Designing a nanobody against a bacterial plasmid stabilization protein

A phenylalanine lay on a strand of the target, in a hydrophobic patch of leucines and isoleucines bordered by a polar loop and a helix. The target was a bacterial plasmid stabilization system protein, or possibly one domain of it, and the binder was a nanobody. Every structure and binding outcome described here came from a model, and none was measured.

Target sequence: MKYQVKPIKPRLSEYLNRYNLFEKWEKAKNFLANDLSHPSLNFEKIILKSTVFYSFRIDKKYRGICVLNKGRMEIILFTNHYK

Starting nanobody: QVQLQESGGGLVQAGGSLRLSCAASGRTFFLLNMGWFRQAPGKEREFVAAINIYGDSTYDADSVKGRFAISRDNAKNTVYLQMNSLKPEDTAVYYCAAILNDNLVTPASNYDYWGQGTQVTVSS

The two are predicted to dock like this:
């Protein structure tokens, strides 16, 4: 299944710039659009209060969190505190 | 799902300072906006302060603005309330609360997860 990754919001672009993650994000975004099962993503489901989120790896420290809806993916945040 | 536990309450003289902590369990802290509320005997629970998931936007109630500061440490799954220039009218049980929402909100009814509360007593 393919997902259209929505453009990330300015706050998220600022995060990527601050931590020098843009190149790693672009690589992860390519996997998200083409192969959610790729091992480097470590794509995981999170359920909180009936809402389904997914986490994915950007590098060994950083992950993105997203939601899926009808073939679209929205990135809601990046974090280095996923545990 | 999410359990919240406050600490750091106690008895303090007017003009003093106190820092409250709220430890969150579970691995979803990073998804939660956090807030502090307080309730004095015989009064409604009132909003004190809120902080977004990033820690870069806060909102303080007018009654505490300039005296209290909310902050969060995502590495420790903890939110703090630094209380300075304490007054007897700050005496209350203080509650940590959490919500899954994009925006900072103030009504207590909007918050989904609550701690047990910690007593703060300010003597004059």
């Amino acid at each position: 299944m393919k997902y259209q990754v929505k453009p990330i919001k300015p706050r998220l672009s600022e995060y990527l710039n601050r931590y020098n993650l843009f190149e790693k994000w672009e690589k992860a975004k390519n996997f998200l659009a083409n192969d959610l099962s790729h091992p480097s993503l470590n794509f995981e489901k999170i359920i909180l209060k009936s809402t389904v989120f997914y986490s994915f790896r950007i590098d060994k420290k950083y992950r993105g969190i997203c939601v899926l809806n009808k073939g679209r993916m929205e990135i809601i945040l990046f974090t280095n505190h996923y545990k | 799902q999410v359990q919240l536990q406050e600490s750091g309450g106690g008895l303090v003289q007017a003009g003093g300072s106190l820092r409250l902590s709220c430890a969150a369990s579970g691995r979803t802290f990073f998804l939660l906006n956090m807030g502090w509320f307080r309730q004095a005997p015989g009064k409604e629970r009132e909003f004190v302060a809120a902080i977004n998931i990033y820690g870069d936007s806060t909102y303080d109630a007018d009654s505490v603005k300039g005296r209290f500061a909310i902050s969060r440490d995502n590495a420790k799954n903890t939110v703090y309330l630094q209380m300075n220039s304490l007054k007897p009218e700050d005496t209350a049980v203080y509650y940590c609360a959490a919500i899954l929402n994009d925006n900072l909100v103030t009504p207590a009814s909007n918050y989904d997860y609550w701690g047990q509360g910690t007593q703060v007593t300010v003597s004059s």

Residues were numbered sequentially along each chain, without an antibody numbering scheme. The phenylalanine was the target's Phe53, and the nanobody faced its patch with three binding loops, CDR1, CDR2 and CDR3. Each candidate was made from the incumbent, the best design so far, and compared with it. All mutations were in the binder.

The first candidate combined Phe30Tyr in CDR1, Tyr54Ser in CDR2 and Tyr113Ser in CDR3. If these mutations were made, the model predicted, binding would probably be compromised. Phe30 had packed on the target's Ile65, Leu77, Thr79 and Tyr82. Tyr54 had lain against the target's Arg11 and Leu77 and hydrogen-bonded to its Ile76 backbone, while Tyr113 only grazed the surface. The variant could not be placed reliably, so the loss could not be assigned among an added hydroxyl and the removed rings.

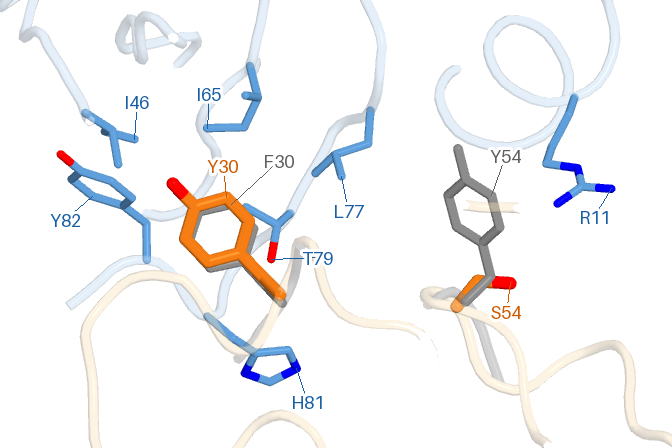
Phe30Tyr and Tyr54Ser laid onto the earlier pose near the target's Arg11, Ile65, Leu77 and Tyr82, with old side chains gray, new ones orange and target residues blue. Each close-up shows one of several predicted models, with close polar atoms joined by dashes; a bond that most other predictions lack is treated as absent in the text.

With the incumbent as the baseline, Tyr54Glu and Tyr113Gln lowered predicted affinity. Again no dependable pose emerged. A glutamate might in principle pair with the target's Arg11, but it lacks the flat face that tyrosine had offered to Leu77.

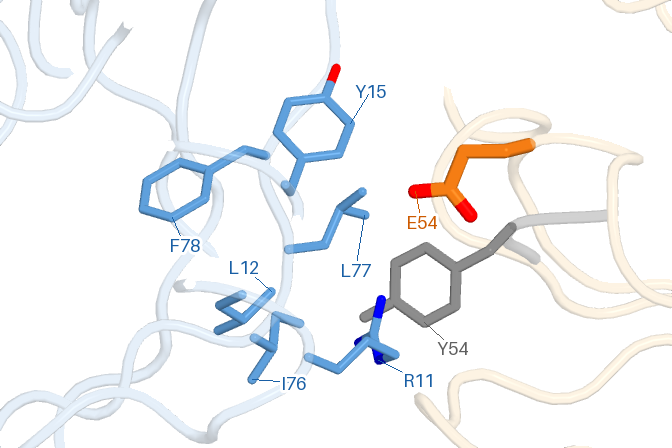
Tyr54Glu near the target's Arg11, Ile76 and Leu77.

Following Thr28Phe in CDR1, Tyr54Phe in CDR2 and Leu100Glu in CDR3, the complex showed greatly improved predicted binding. Thr28 had rested on the target's Leu48, and the larger Phe28 also reached Ile46. Phe54 gave up the hydrogen bond to Ile76 but stayed against the target's Arg11 and Leu77. Leu100 had packed on the target's Leu48 and Phe53, whereas Glu100 hydrogen-bonded to the loop backbone at Lys49, Ser50 and Thr51 and to the Ser50 and Thr51 side chains. Backbone amides and hydroxyls are natural partners for a carboxylate.

Nearby, the binder's Asp112 traded its salt bridge with the target's Lys49 for a backbone hydrogen bond, and Tyr113 also bonded to the Lys49 backbone. No single mutation could take the credit, and all three were carried into the new incumbent.

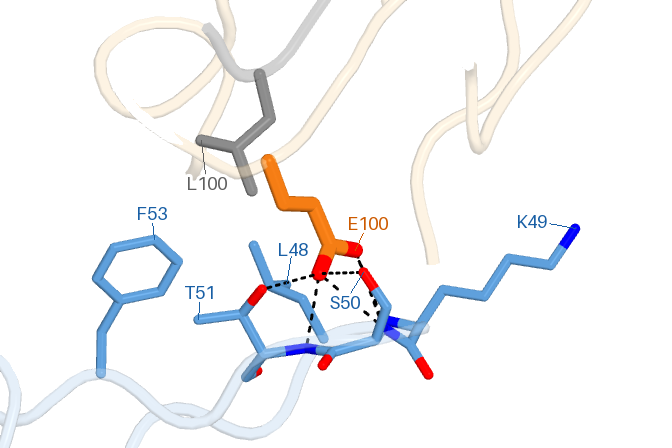
Leu100Glu beside the target's Leu48, Lys49, Ser50, Thr51 and Phe53.

The Phe54Met mutation compromised predicted affinity. The ring had packed on the target's Arg11 and Leu77, but methionine held no lasting contact. Since this mutation came alone, it suggested that hydrophobicity was not enough here and that a rigid, flat shape mattered.

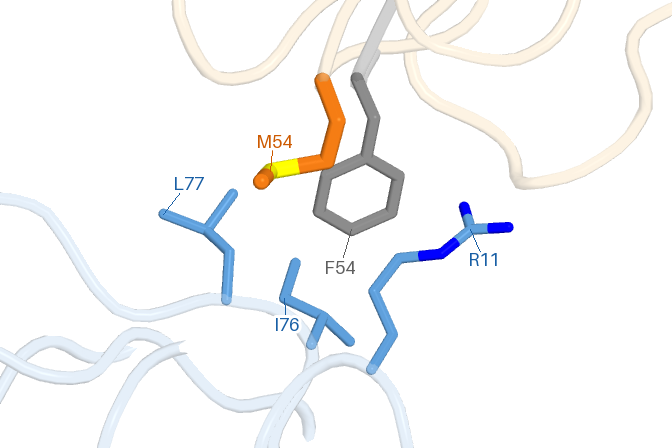
Phe54Met near the target's Arg11, Ile76 and Leu77.

The modelled interaction made by the Leu31Met, Phe54Trp and Asp56Asn variant lost much of its strength against the incumbent. In CDR1, Leu31 had sat on the target's Ile46, Phe53 and Ile65, and in CDR2, Asp56 had formed a salt bridge with Arg11 alongside Phe54. The model found no convincing placement for the variant. A more flexible chain, a bulkier ring or the missing charge could each have contributed.

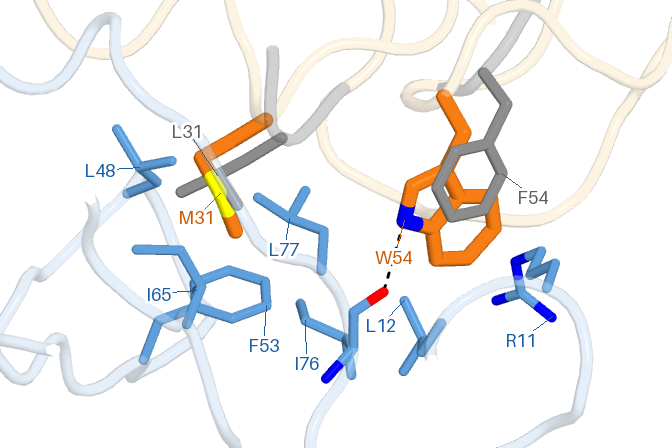
Leu31Met and Phe54Trp with the target's Arg11, Phe53, Ile65 and Leu77.

If Asn52Gln and Phe54Leu were made in CDR2, binding would be expected to weaken. Asn52 had only brushed the target's Arg11, and the longer Gln52 hydrogen-bonded to it. Leu54, however, scarcely reached Arg11 and no longer packed on Leu77. The new bond apparently did not repay the loss of the ring.

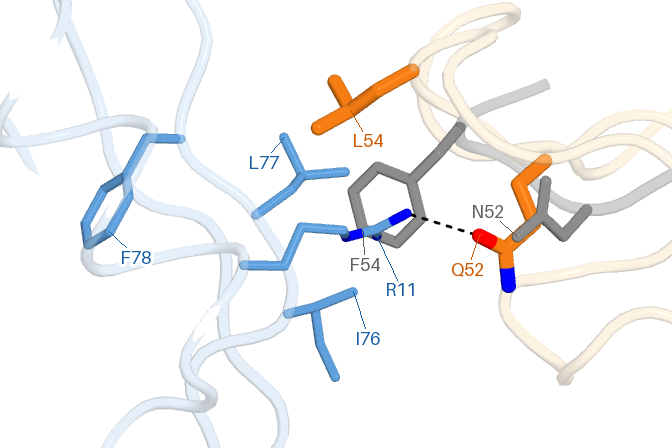
Phe54Leu and Asn52Gln near the target's Arg11, Ile76 and Leu77.

Against the incumbent baseline, Arg27Met, Phe54Gln and Glu100His lowered computed affinity. In CDR1, Arg27 had lightly touched the target's Tyr82 and Lys83, while Met27 made no steady contact. Gln54 hydrogen-bonded with the target's Arg11 and Ile76 but left Leu77. His100 lay on the target's Leu48 and kept only a backbone hydrogen bond to Thr51. The pose shifted, and the binder's Asp56 switched from the target's Arg11 to Lys9, so the loss could not be traced to one place.

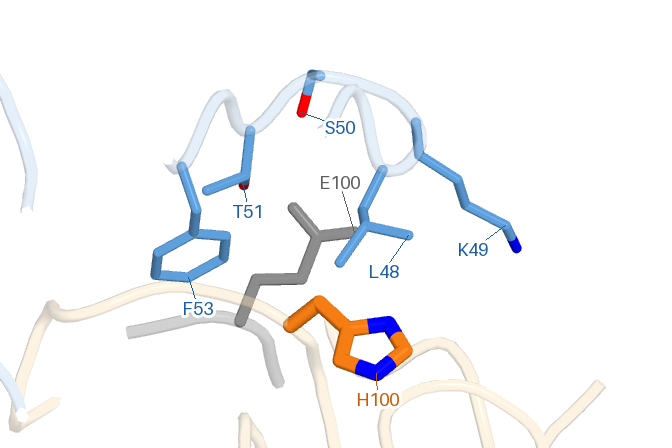
Glu100His beside the target's loop from Leu48 to Thr51.

Following Phe30Leu, the complex showed impaired binding in the model. Leucine still packed on the target's Leu77 and Thr79 but no longer reached Ile65. The larger ring was probably needed to span this stretch of the hydrophobic strands.

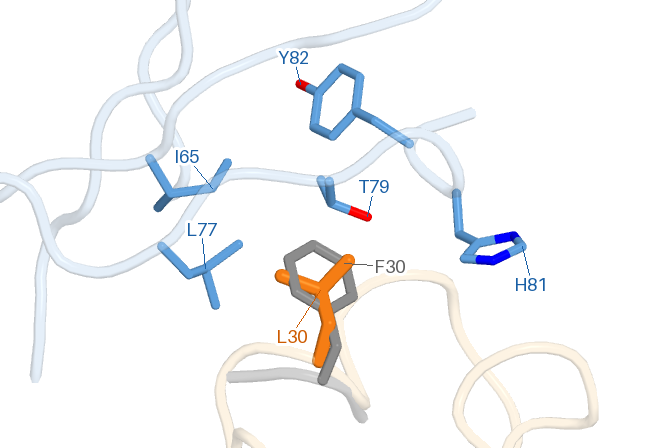
Phe30Leu near the target's Ile65, Leu77 and Thr79.

The Phe28Thr, Ile53Arg and Glu100Leu mutations together compromised predicted affinity. Two of them restored starting residues. Thr28 lost the target's Ile46, and Leu100 packed on Leu48, Thr51 and Phe53 without hydrogen-bonding to the loop. In CDR2, Arg53 skimmed the target's Ile76 and Leu77 just as isoleucine had, which made the reversions the likelier cause. Asp112 regained its salt bridge with the target's Lys49, but that did not rescue the candidate.

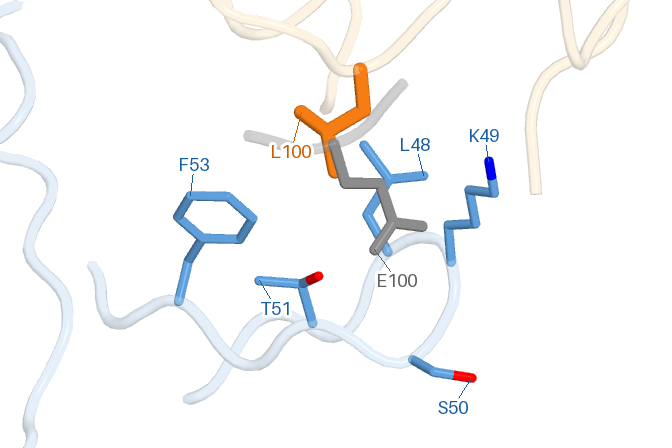
Glu100Leu beside the target's Leu48, Thr51 and Phe53.

The interaction predicted for the Phe28Gly and Tyr113His variant lost a great deal of strength against the incumbent. Glycine, with no side chain, gave up the packing on the target's Ile46 and Leu48. His113 hardly met the target's Lys49, where tyrosine had both packed and hydrogen-bonded. The binder's Arg27 found a salt bridge with the target's Glu44 and a hydrogen bond to Tyr82, apparently poor compensation for the two larger rings.

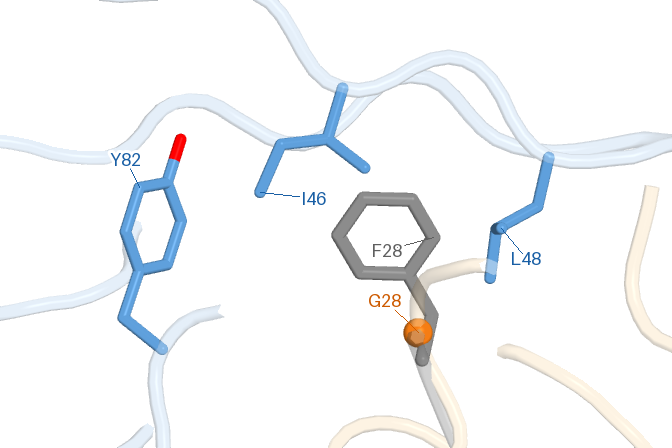
Phe28Gly near the target's Ile46, Leu48 and Tyr82.

If Glu100Gly and Asp112Val were made in CDR3, predicted binding would be left about the same. Gly100 made only slight contact with the target's Thr51, and Val112 packed on Lys49 in place of aspartate's hydrogen bonds to Lys49 and Ser50. The contacts did not explain how so much hydrogen bonding could go at so little cost. The incumbent stayed, but Glu100 was evidently not indispensable.

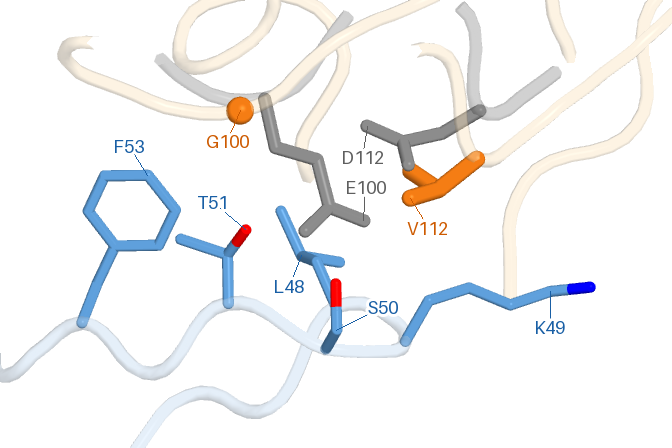
Glu100Gly and Asp112Val beside the target's Lys49, Ser50 and Thr51.

With the incumbent as the baseline, Phe28Val and Ile53Val lowered modelled affinity. Val28 retained the target's Leu48 but fell short of Ile46, as threonine had. The binder's position 53 had made only faint contact and still did, so the shorter reach at position 28 seemed the more likely reason.

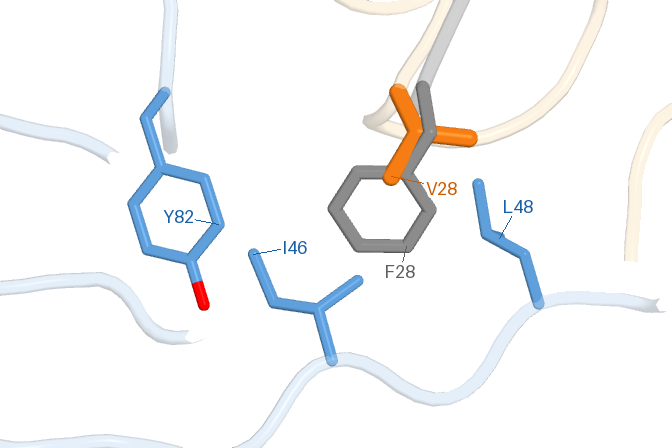
Phe28Val near the target's Ile46 and Leu48.

Following Arg27Tyr and Glu100Gln, the complex showed impaired predicted binding. Tyr27 packed on the target's Lys83, which arginine had only grazed. Gln100 rested on the target's Leu48 and Phe53 and hydrogen-bonded to Thr51 alone, and the binder's Leu31 slipped off Ile46 and Ile65. Given that glycine had been tolerated alongside Val112, the trouble may have been disturbed packing more than missing hydrogen bonds.

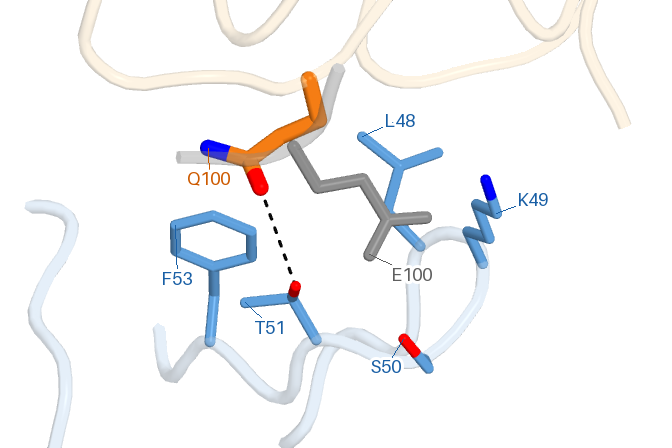
Glu100Gln beside the target's loop from Leu48 to Thr51 and its Phe53.

The Leu31Gly mutation severely compromised predicted affinity. Leucine had covered the target's Ile46, Phe53 and Ile65, and without it the binder had no reliable pose. This single mutation marked position 31 as a probable anchor, although glycine may also have loosened CDR1.

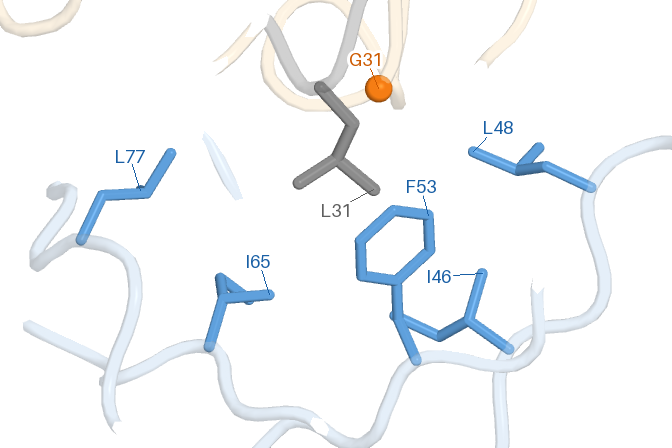
Leu31Gly near the target's Ile46, Phe53 and Ile65.

The computed interaction made by the Leu31Ile variant gained strength over the incumbent. Isoleucine kept the target's Phe53 and Ile65, released Ile46, and took up Leu48 and Leu77. The binder's Phe54 also came to rest on the target's Leu12. The two isomers are equal in size, so branching nearer the backbone presumably fitted the patch better. Ile31 was carried forward.

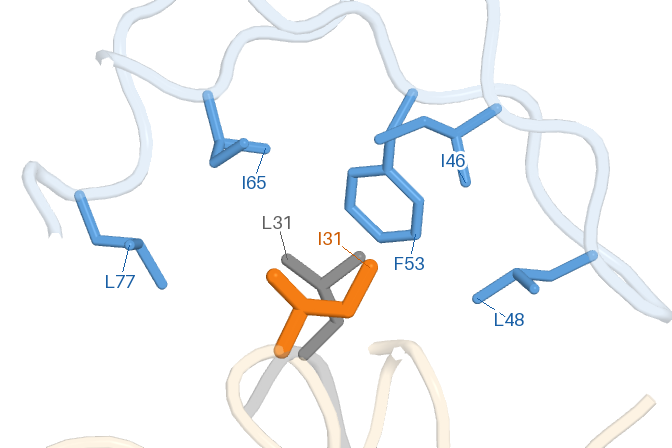
Leu31Ile among the target's Ile46, Leu48, Phe53, Ile65 and Leu77.

If Phe28Thr and Phe54Tyr were made, binding would be expected to suffer greatly. Phe28 had covered the target's Ile46 and Leu48, and Phe54 its Arg11, Leu12 and Leu77. With both starting residues restored, the model could not settle on a pose even though Glu100 remained. At least one of the two phenylalanines therefore seemed important.

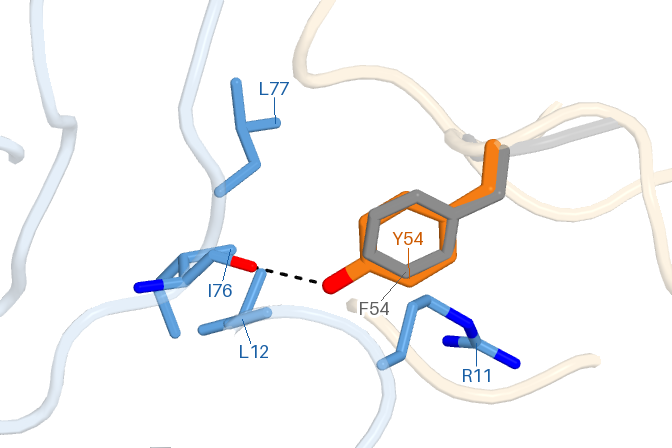
Phe54Tyr near the target's Arg11, Leu12, Ile76 and Leu77.

Relative to the incumbent, Phe30Tyr, Ile31Ser and Asp56Thr sharply lowered predicted affinity. They put hydroxyls on two residues that had faced the target's Ile65 and Leu77, and removed the charge paired with its Arg11. No trustworthy pose resulted. Hydroxyls are costly to bury without partners, but no mutation was isolated here.

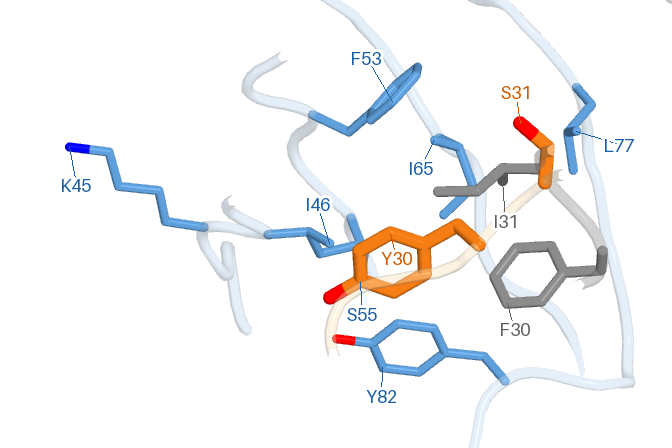
Phe30Tyr and Ile31Ser laid onto the earlier pose near the target's Phe53, Ile65, Leu77 and Tyr82.

Following Phe30Ile, Asn52Asp and Phe54Met, the modelled complex showed badly impaired binding. Asn52 had been marginal beside the target's Arg11, but both rings had packed on its Leu77, and the variant could not be placed with confidence. This agreed with the earlier losses from an aliphatic residue at either ring position, and left the effect of Asp52 unknown.

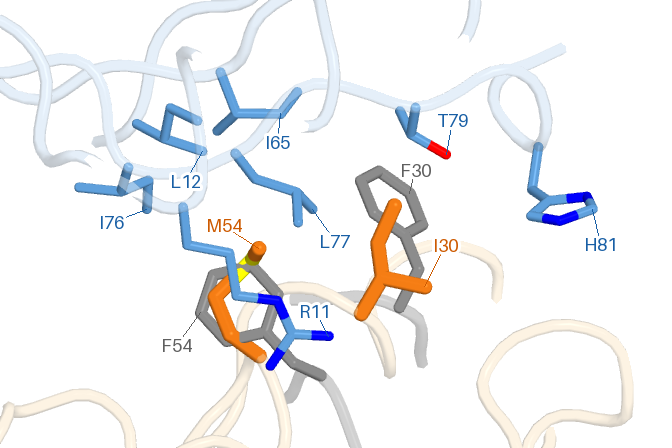
Phe54Met and Phe30Ile with the target's Arg11, Leu12, Ile65 and Leu77.

The Ile53Arg mutation in CDR2, together with Asn101His in CDR3, boosted predicted affinity. Ile53 had by now been packing on the target's Leu77, and Arg53 lay on Ile76 instead, presumably through its hydrocarbon stem. His101 brushed the target's Ser50 and Thr51, where asparagine had held no contact. Glu100 gained the target's Phe53, while Ile31 lost Ile65. These small shifts did not clearly explain the gain or apportion it, and both mutations were kept.

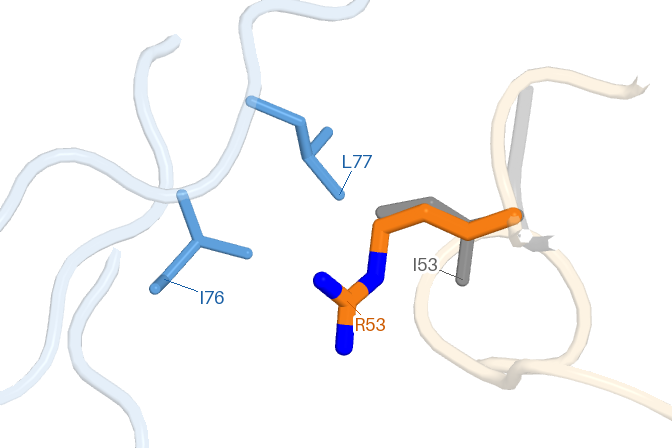
Ile53Arg beside the target's Ile76 and Leu77.

That candidate was the best overall, with a confidently modelled interface and far better predicted binding than the start. It carried Thr28Phe, Leu31Ile, Ile53Arg, Tyr54Phe, Leu100Glu and Asn101His.

Final nanobody: QVQLQESGGGLVQAGGSLRLSCAASGRFFFILNMGWFRQAPGKEREFVAAINRFGDSTYDADSVKGRFAISRDNAKNTVYLQMNSLKPEDTAVYYCAAIEHDNLVTPASNYDYWGQGTQVTVSS

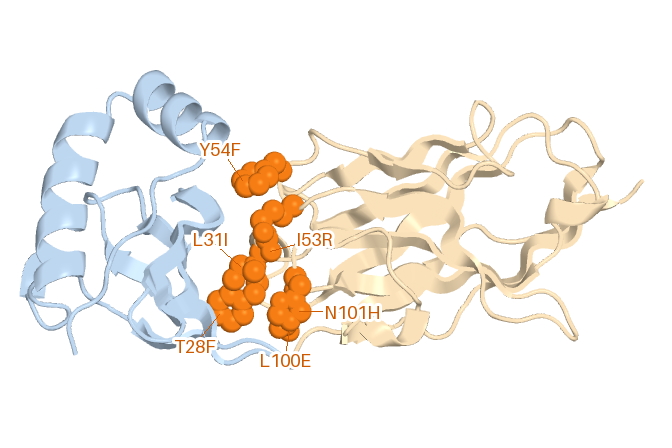
The whole final complex, with the target pale blue, the binder pale orange and side chains that differ from the start as orange spheres.

The predictions favored a binder that covered the target's hydrophobic patch with well-fitted nonpolar side chains. In CDR1, that meant phenylalanine at 28 to reach the target's Ile46 and Leu48, phenylalanine at 30 across Ile65, Leu77 and Thr79, and isoleucine at 31 on Leu48 and Phe53. In CDR2, they favored phenylalanine at 54 against the target's Arg11, Leu12 and Leu77, with Asp56 pairing with Arg11, although that charge was never tested alone.

At the target's loop from Lys49 to Thr51, the best design offered hydrogen bonds from Glu100, Asp112 and Tyr113, but the tolerated Gly100 and Val112 pair suggested some freedom there. Arg53 and His101 were supported only as a pair. The changes to avoid, on these predictions, were shrinking positions 28, 30 or 31, replacing the ring at 54 with an aliphatic or polar chain, and giving up hydrophobic packing for a new polar contact at the rim.